# Substitutions in a minibinder against bacterial acylphosphatase

The target was a bacterial acylphosphatase.

Target sequence: MQPRCLLLRISGRVQGVGFRYHTRSEAIRLGVTGWVRNLPDGRVEACICGSDGILEHMQQWLRHGPAMARVDDIEYLPATPTSTWTNFTILE

Starting binder sequence: SEEDRLISEALRRDMRTFLENVKRYVRRVKMTPRDRRLYLRKVDALLDLLRRGEVTERDLLRIVGIVAAIERAVARYEEENRRRRRQ

Modelled complex:
């Protein structure tokens, strides 16, 4: 059974506030796989993969992020990542 | 194991910059002088760990956990102050 994956772009004050590090920590806690990275335009992009229930919890966390962040919007991208992920990585 | 793998120099630099931002945050928020000293001491210890050079994935997870705890404590402090001023 292939895991379900979501590709997200997150807008707001989300860089320089620990967003990527907290995202990875939360993903590991929930068993979410995939990756997260900073985009040059100031957004954060993430691929999150897991069961529907786990992804729902992850998305709920992402709507707020860590205390130093301010999440203004989450854009869901139509493309489905093709890779199979075994961990959650911060991409540089 | 994967948790014992050293993090990259780029990630160490990014984490140092982030922790300096956390220090500015702790200095800015309203709290008792005792609590401010406590939280600044905790962040300084994390910066010292980063300075010593051998930072693993396990260390990174621990750092994030400690910072999250500080953030929650500060948020509770600010909420308590708002409630007292309203009453």
């Amino acid at each position: 059974m292939q895991p379900r994956c979501l590709l997200l772009r997150i807008s707001g004050r989300v860089q320089g506030v620990g967003f990527r590090y907290h995202t990875r920590s939360e993903a590991i806690r929930l068993g979410v796989t995939g990756w997260v990275r900073n985009l040059p335009d100031g957004r954060v992009e993430a691929c999150i993969c897991g069961s529907d229930g786990i992804l729902e919890h992850m998305q709920q966390w992402l709507r707020h992020g860590p205390a130093m962040a301010r999440v203004d919007d989450i854009e869901y991208l139509p493309a489905t990542p093709t890779s199979t992920w075994t961990n959650f990585t911060i991409l540089e | 194991s994967e948790e014992d793998r050293l993090i990259s120099e780029a990630l160490r630099r990014d984490m140092r910059t982030f922790l300096e931002n956390v220090k500015r945050y702790v200095r800015r928020v309203k709290m008792t002088p005792r609590d401010r000293r406590l939280y600044l001491r905790k962040v300084d210890a994390l910066l010292d760990l980063l300075r010593r050079g051998e930072v693993t994935e396990r260390d990174l997870l621990r750092i994030v956990g400690i910072v999250a705890a500080i953030e929650r404590a500060v948020a509770r402090y600010e909420e308590e102050n708002r409630r007292r001023r309203r009453q």

All structures and effects on binding described here came from computed models of the complex, not from measurements.

## Step 1: A10N

Predicted affinity rose sharply with A10N, in the binder's first helix. Ala10 had only grazed the target's Glu92, and Asn10 did the same, while the binder's Glu71 lost its packing against the target's Ala67. These contacts did not explain the gain. The variant became the reference, the best design so far and the basis for the next substitution.

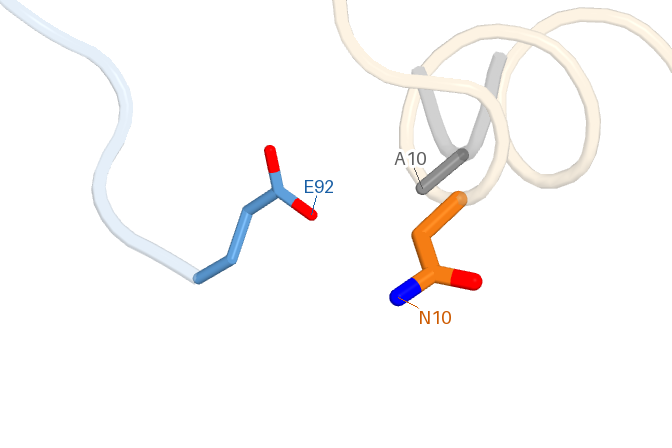
A10N near the target's Glu92, with the old side chain in gray, the new one in orange and the target residue in blue. Throughout, dashed lines are the polar contacts of just the one model drawn; the description keeps to bonds found in a majority of the models.

## Step 2: E71G

E71G, in the third helix, came out far behind in the prediction. Glu71 had formed a hydrogen bond with the target's His22, whereas glycine only brushed the target's Ala67 and Met68. Removing the side chain without supplying another contact probably hurt, as may glycine's low helix propensity.

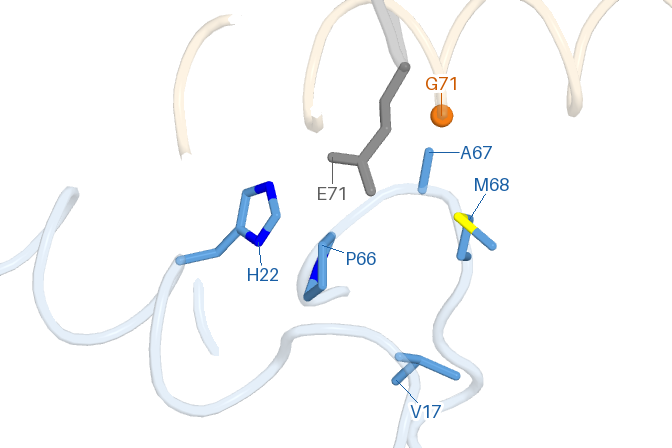
E71G with the target's His22, Ala67 and Met68.

## Step 3: E3L

The loop substitution E3L underperformed badly in silico. Glu3 had made no lasting contact with the target, yet the leucine variant could not be placed on it with confidence. The contacts offered no explanation.

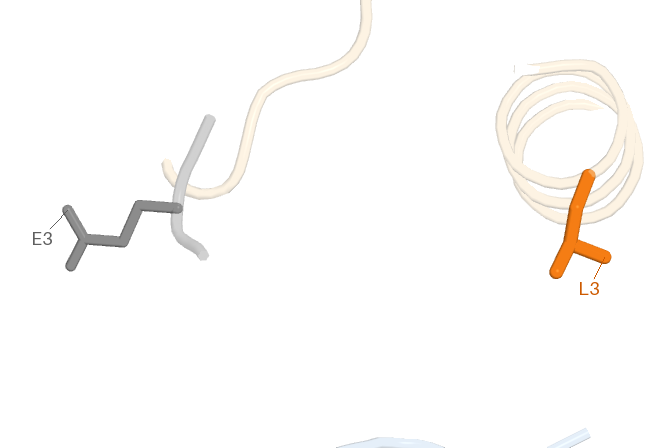
E3L overlaid on the reference pose, with no target residue near enough to draw.

## Step 4: L11D

With L11D, predicted affinity fell steeply. Leu11, in the first helix, had rested against the target's Tyr21 and Ile90, and with aspartate there was no reliable binding pose. A short, charged side chain was probably a poor partner for this hydrophobic patch.

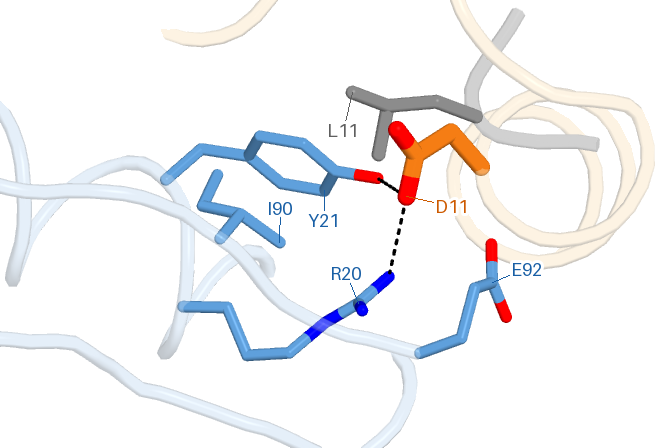
L11D beside the target's Tyr21 and Ile90.

## Step 5: F18Y

F18Y, also in the first helix, outperformed the reference in silico. Tyrosine kept phenylalanine's packing against the target's Val17, Gly18 and Tyr21 and added a hydrogen bond to its His22. The extra hydroxyl seemed to supply a polar contact while preserving the ring's fit. F18Y joined A10N in the reference.

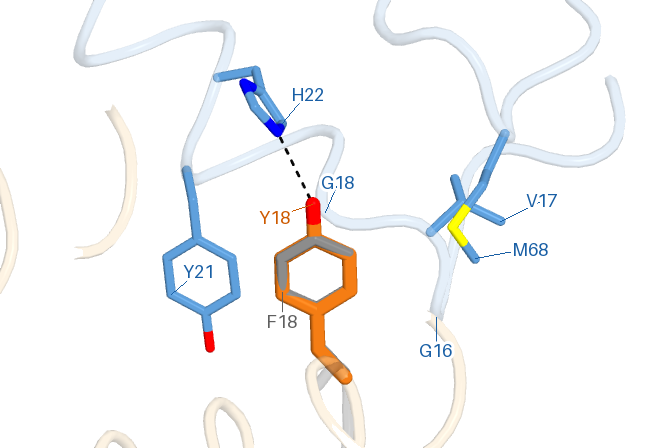
F18Y among the target's Val17, Gly18, Tyr21 and His22.

## Step 6: D14E

D14E left predicted affinity about where it was. Asp14, in the first helix, had made a salt bridge with the target's Arg20 and a hydrogen bond with its Tyr21. Glutamate kept only the salt bridge, but the backbone of the binder's Leu11 picked up a hydrogen bond to Tyr21, perhaps compensating. The reference kept aspartate.

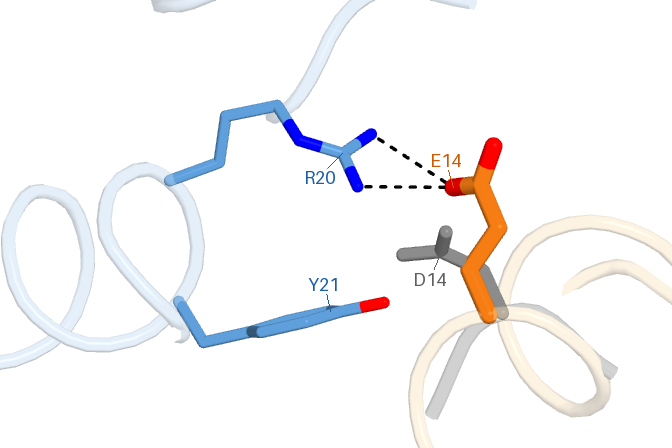
D14E with the target's Arg20 and Tyr21.

## Step 7: N21G

N21G was computed to be roughly neutral and was not retained. The binder's Asn21, in the first helix, had hydrogen-bonded to the backbone of the target's Gly16, while glycine only skimmed the target's Met68. Either that bond mattered little, or its loss was offset by the bond that again appeared between the binder's Leu11 backbone and the target's Tyr21.

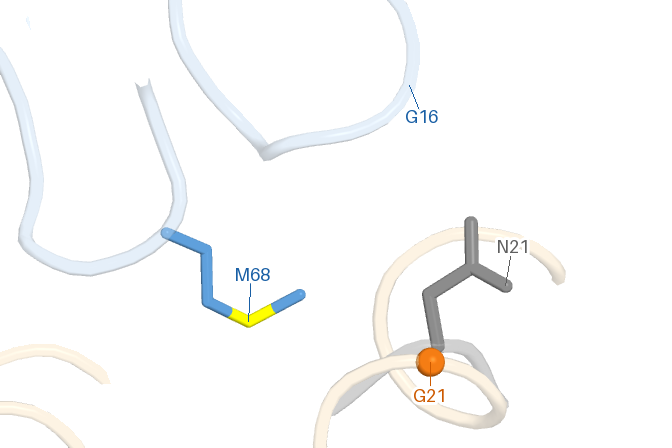
N21G near the target's Gly16 and Met68.

## Step 8: D14W

Predicted affinity decreased greatly with D14W. Where aspartate had engaged the target's Arg20 and Tyr21, tryptophan left the binder's placement uncertain. Since glutamate had been tolerated, the likely causes were the missing negative charge, the bulky ring, or both.

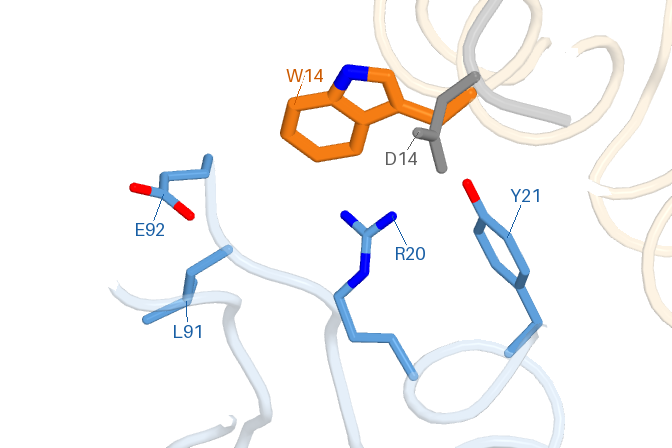
D14W with the target's Arg20, Tyr21, Leu91 and Glu92.

## Step 9: E71D

E71D came out behind in the prediction. The shorter acid gave up the hydrogen bond to the target's His22, instead packing against its Pro66 and Ala67 and bonding to the Ala67 backbone. The binder's Tyr18 also lost its packing with the target's Tyr21. The new contacts apparently did not repay the losses, and aspartate may have suited the helix less well.

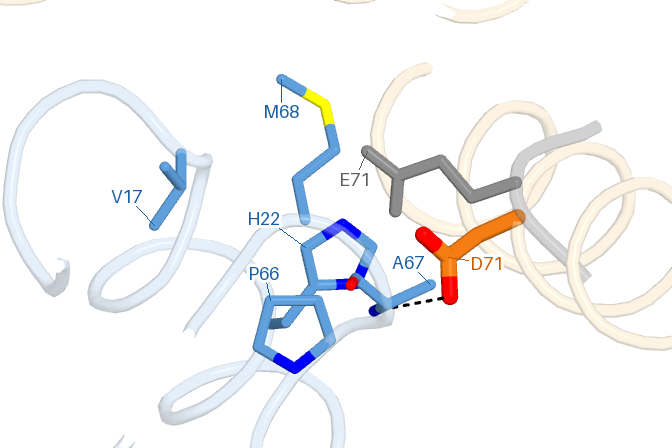
E71D beside the target's His22, Pro66 and Ala67.

## Step 10: E71T

E71T came out ahead in the prediction. Threonine also gave up the bond to the target's His22, but it settled against Met68, a hydrophobic target residue that may have suited its methyl group. Elsewhere, the binder's Leu11 gained the backbone hydrogen bond to the target's Tyr21, and the binder's Tyr18 shifted its packing from Tyr21 to His22.

Glutamate's hydrogen bond therefore looked replaceable, given packing against Met68 that neither glycine nor aspartate had achieved. E71T was carried forward with A10N and F18Y.

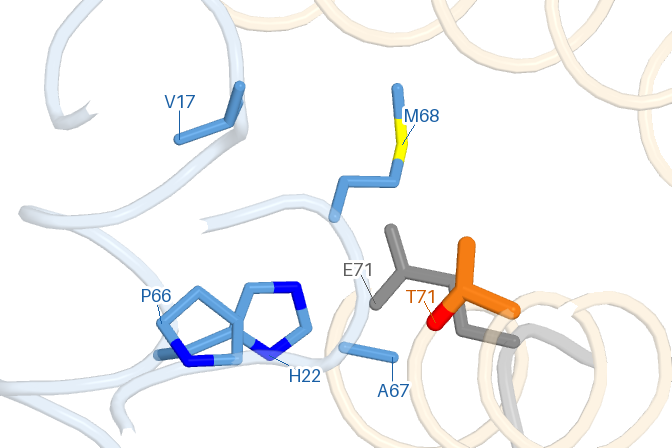
E71T beside the target's His22 and Met68.

## Step 11: A68P

A68P was computed to be strongly unfavorable. The binder's Ala68 had made only glancing contact with the target's His22, but the proline variant had no dependable pose. Proline lacks the backbone hydrogen that helices rely on, so it probably distorted the third helix.

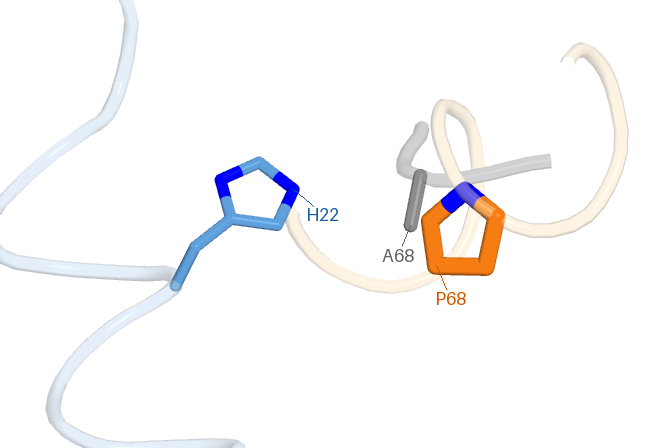
A68P near the target's His22.

## Step 12: A75W

A75W performed about as well as the reference in silico. Ala75, in the third helix, had scarcely reached the target's Ala67, and tryptophan lay against it. The added contact brought no evident benefit, so alanine stayed.

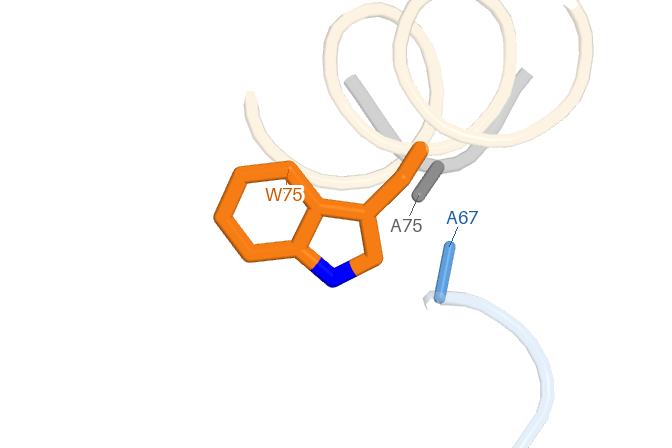
A75W next to the target's Ala67.

## Step 13: V64L

Predicted affinity fell with V64L, in the third helix. Both side chains packed against the target's Tyr21 and His22, but other contacts changed. The binder's Tyr18 regained packing with Tyr21, while its Leu11 lost both the backbone bond to Tyr21 and contact with the target's Ile90. The salt bridge from the binder's Asp14 to the target's Arg20 also disappeared. The larger leucine may have nudged the first helix out of position.

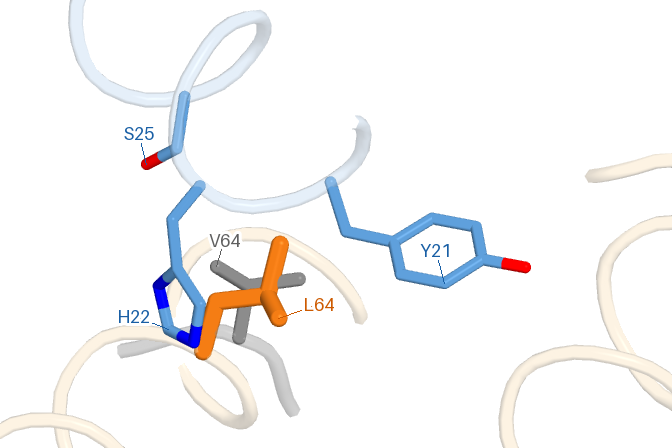
V64L with the target's Tyr21, His22 and Ser25.

## Step 14: Y18H

Y18H underperformed by a wide margin in silico. Tyr18 had packed against the target's Val17, Gly18 and His22, with hydrogen bonds to His22 and the Val17 backbone. Histidine kept only the packing against Val17 and Gly18, suggesting that its smaller ring could not span the site.

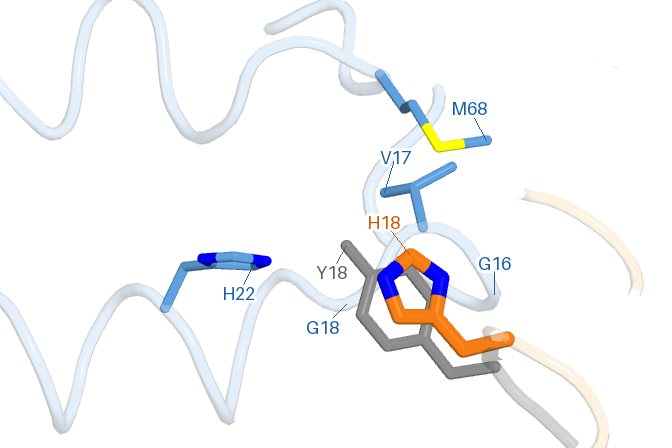
Y18H among the target's Val17, Gly18 and His22.

## Step 15: Y18E

A large decrease in predicted affinity followed Y18E. Glutamate still contacted the target's Val17 and Gly18 and hydrogen-bonded to its His22, but lost the His22 packing and the Val17 backbone bond. The target's Tyr21 also lost a backbone hydrogen bond from the binder's Met15 and packing from its Leu60. A bond to His22 was apparently insufficient without the large aromatic ring.

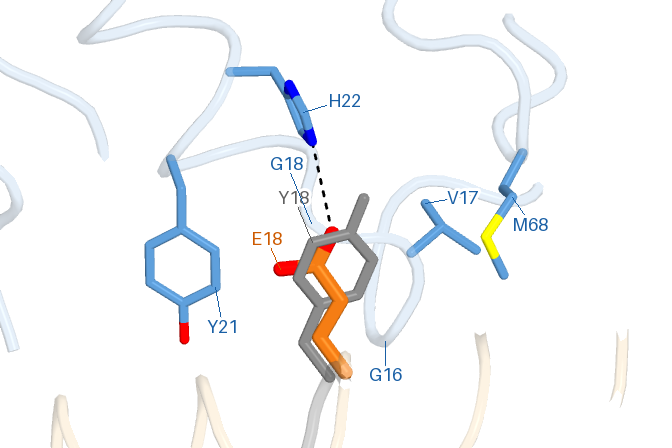
Y18E with the target's Val17, Gly18, Tyr21 and His22.

## Step 16: V67L

V67L, in the third helix, finished far behind the reference in the prediction. Valine had sat against the target's His22, whereas leucine lay against its Ala67 and Met68. The binder's Tyr18 and Asn21 gained contact with Met68 too. However, the binder's Leu11 and Met15 lost their backbone bonds to the target's Tyr21, and Leu11 came away from the target's Ile90. The extra bulk may have shifted the binder toward the Met68 loop.

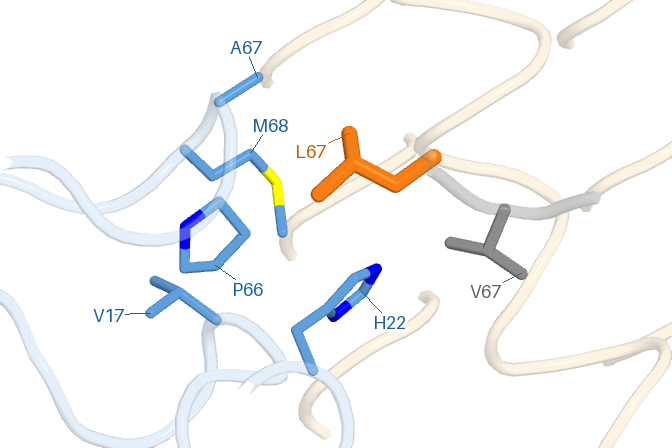
V67L with the target's His22, Ala67 and Met68.

## The final design: A10N, F18Y and E71T

The best design combined A10N, F18Y and E71T. It came out far ahead of the starting binder in the prediction, and its interface was modelled with confidence.

Final binder sequence: SEEDRLISENLRRDMRTYLENVKRYVRRVKMTPRDRRLYLRKVDALLDLLRRGEVTERDLLRIVGIVAAITRAVARYEEENRRRRRQ

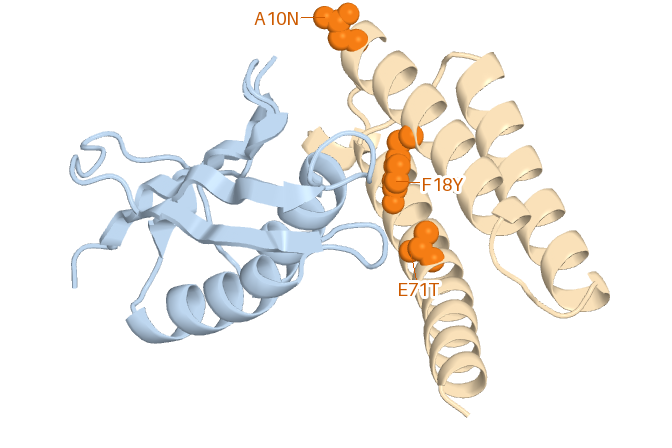
The final complex, with the target in pale blue, the binder in pale orange and the side chains from A10N, F18Y and E71T as orange spheres.

## What this target wanted from a binder

On the binder's first helix, the predictions favored tyrosine at position 18, combining aromatic packing and hydrogen bonds around the target's Val17, Gly18 and His22. They also favored hydrophobic leucine at position 11, against the target's Tyr21 and Ile90, and either acidic residue at position 14, opposite its Arg20. Asparagine was strongly preferred to alanine at position 10, for reasons the contacts did not reveal.

On the third helix, the models preferred compact, branched side chains: valines at positions 64 and 67 against the target's His22, and threonine at 71 against its Met68. Several untested binder residues completed the modelled interface. Met15 and Leu60 met the target's Tyr21, Val22 and Tyr25 its Met68, and Leu61 its Ser25 and Ile28, while Glu57 formed a salt bridge with its Arg24.

The predictions argued against aspartate at binder position 11, tryptophan at 14, histidine or glutamate at 18, proline at 68, glycine or aspartate at 71, and leucine at 3, 64 or 67. Overall, they favored keeping both helices closely fitted around the target's Tyr21 and His22 over adding bulk to reach new contacts.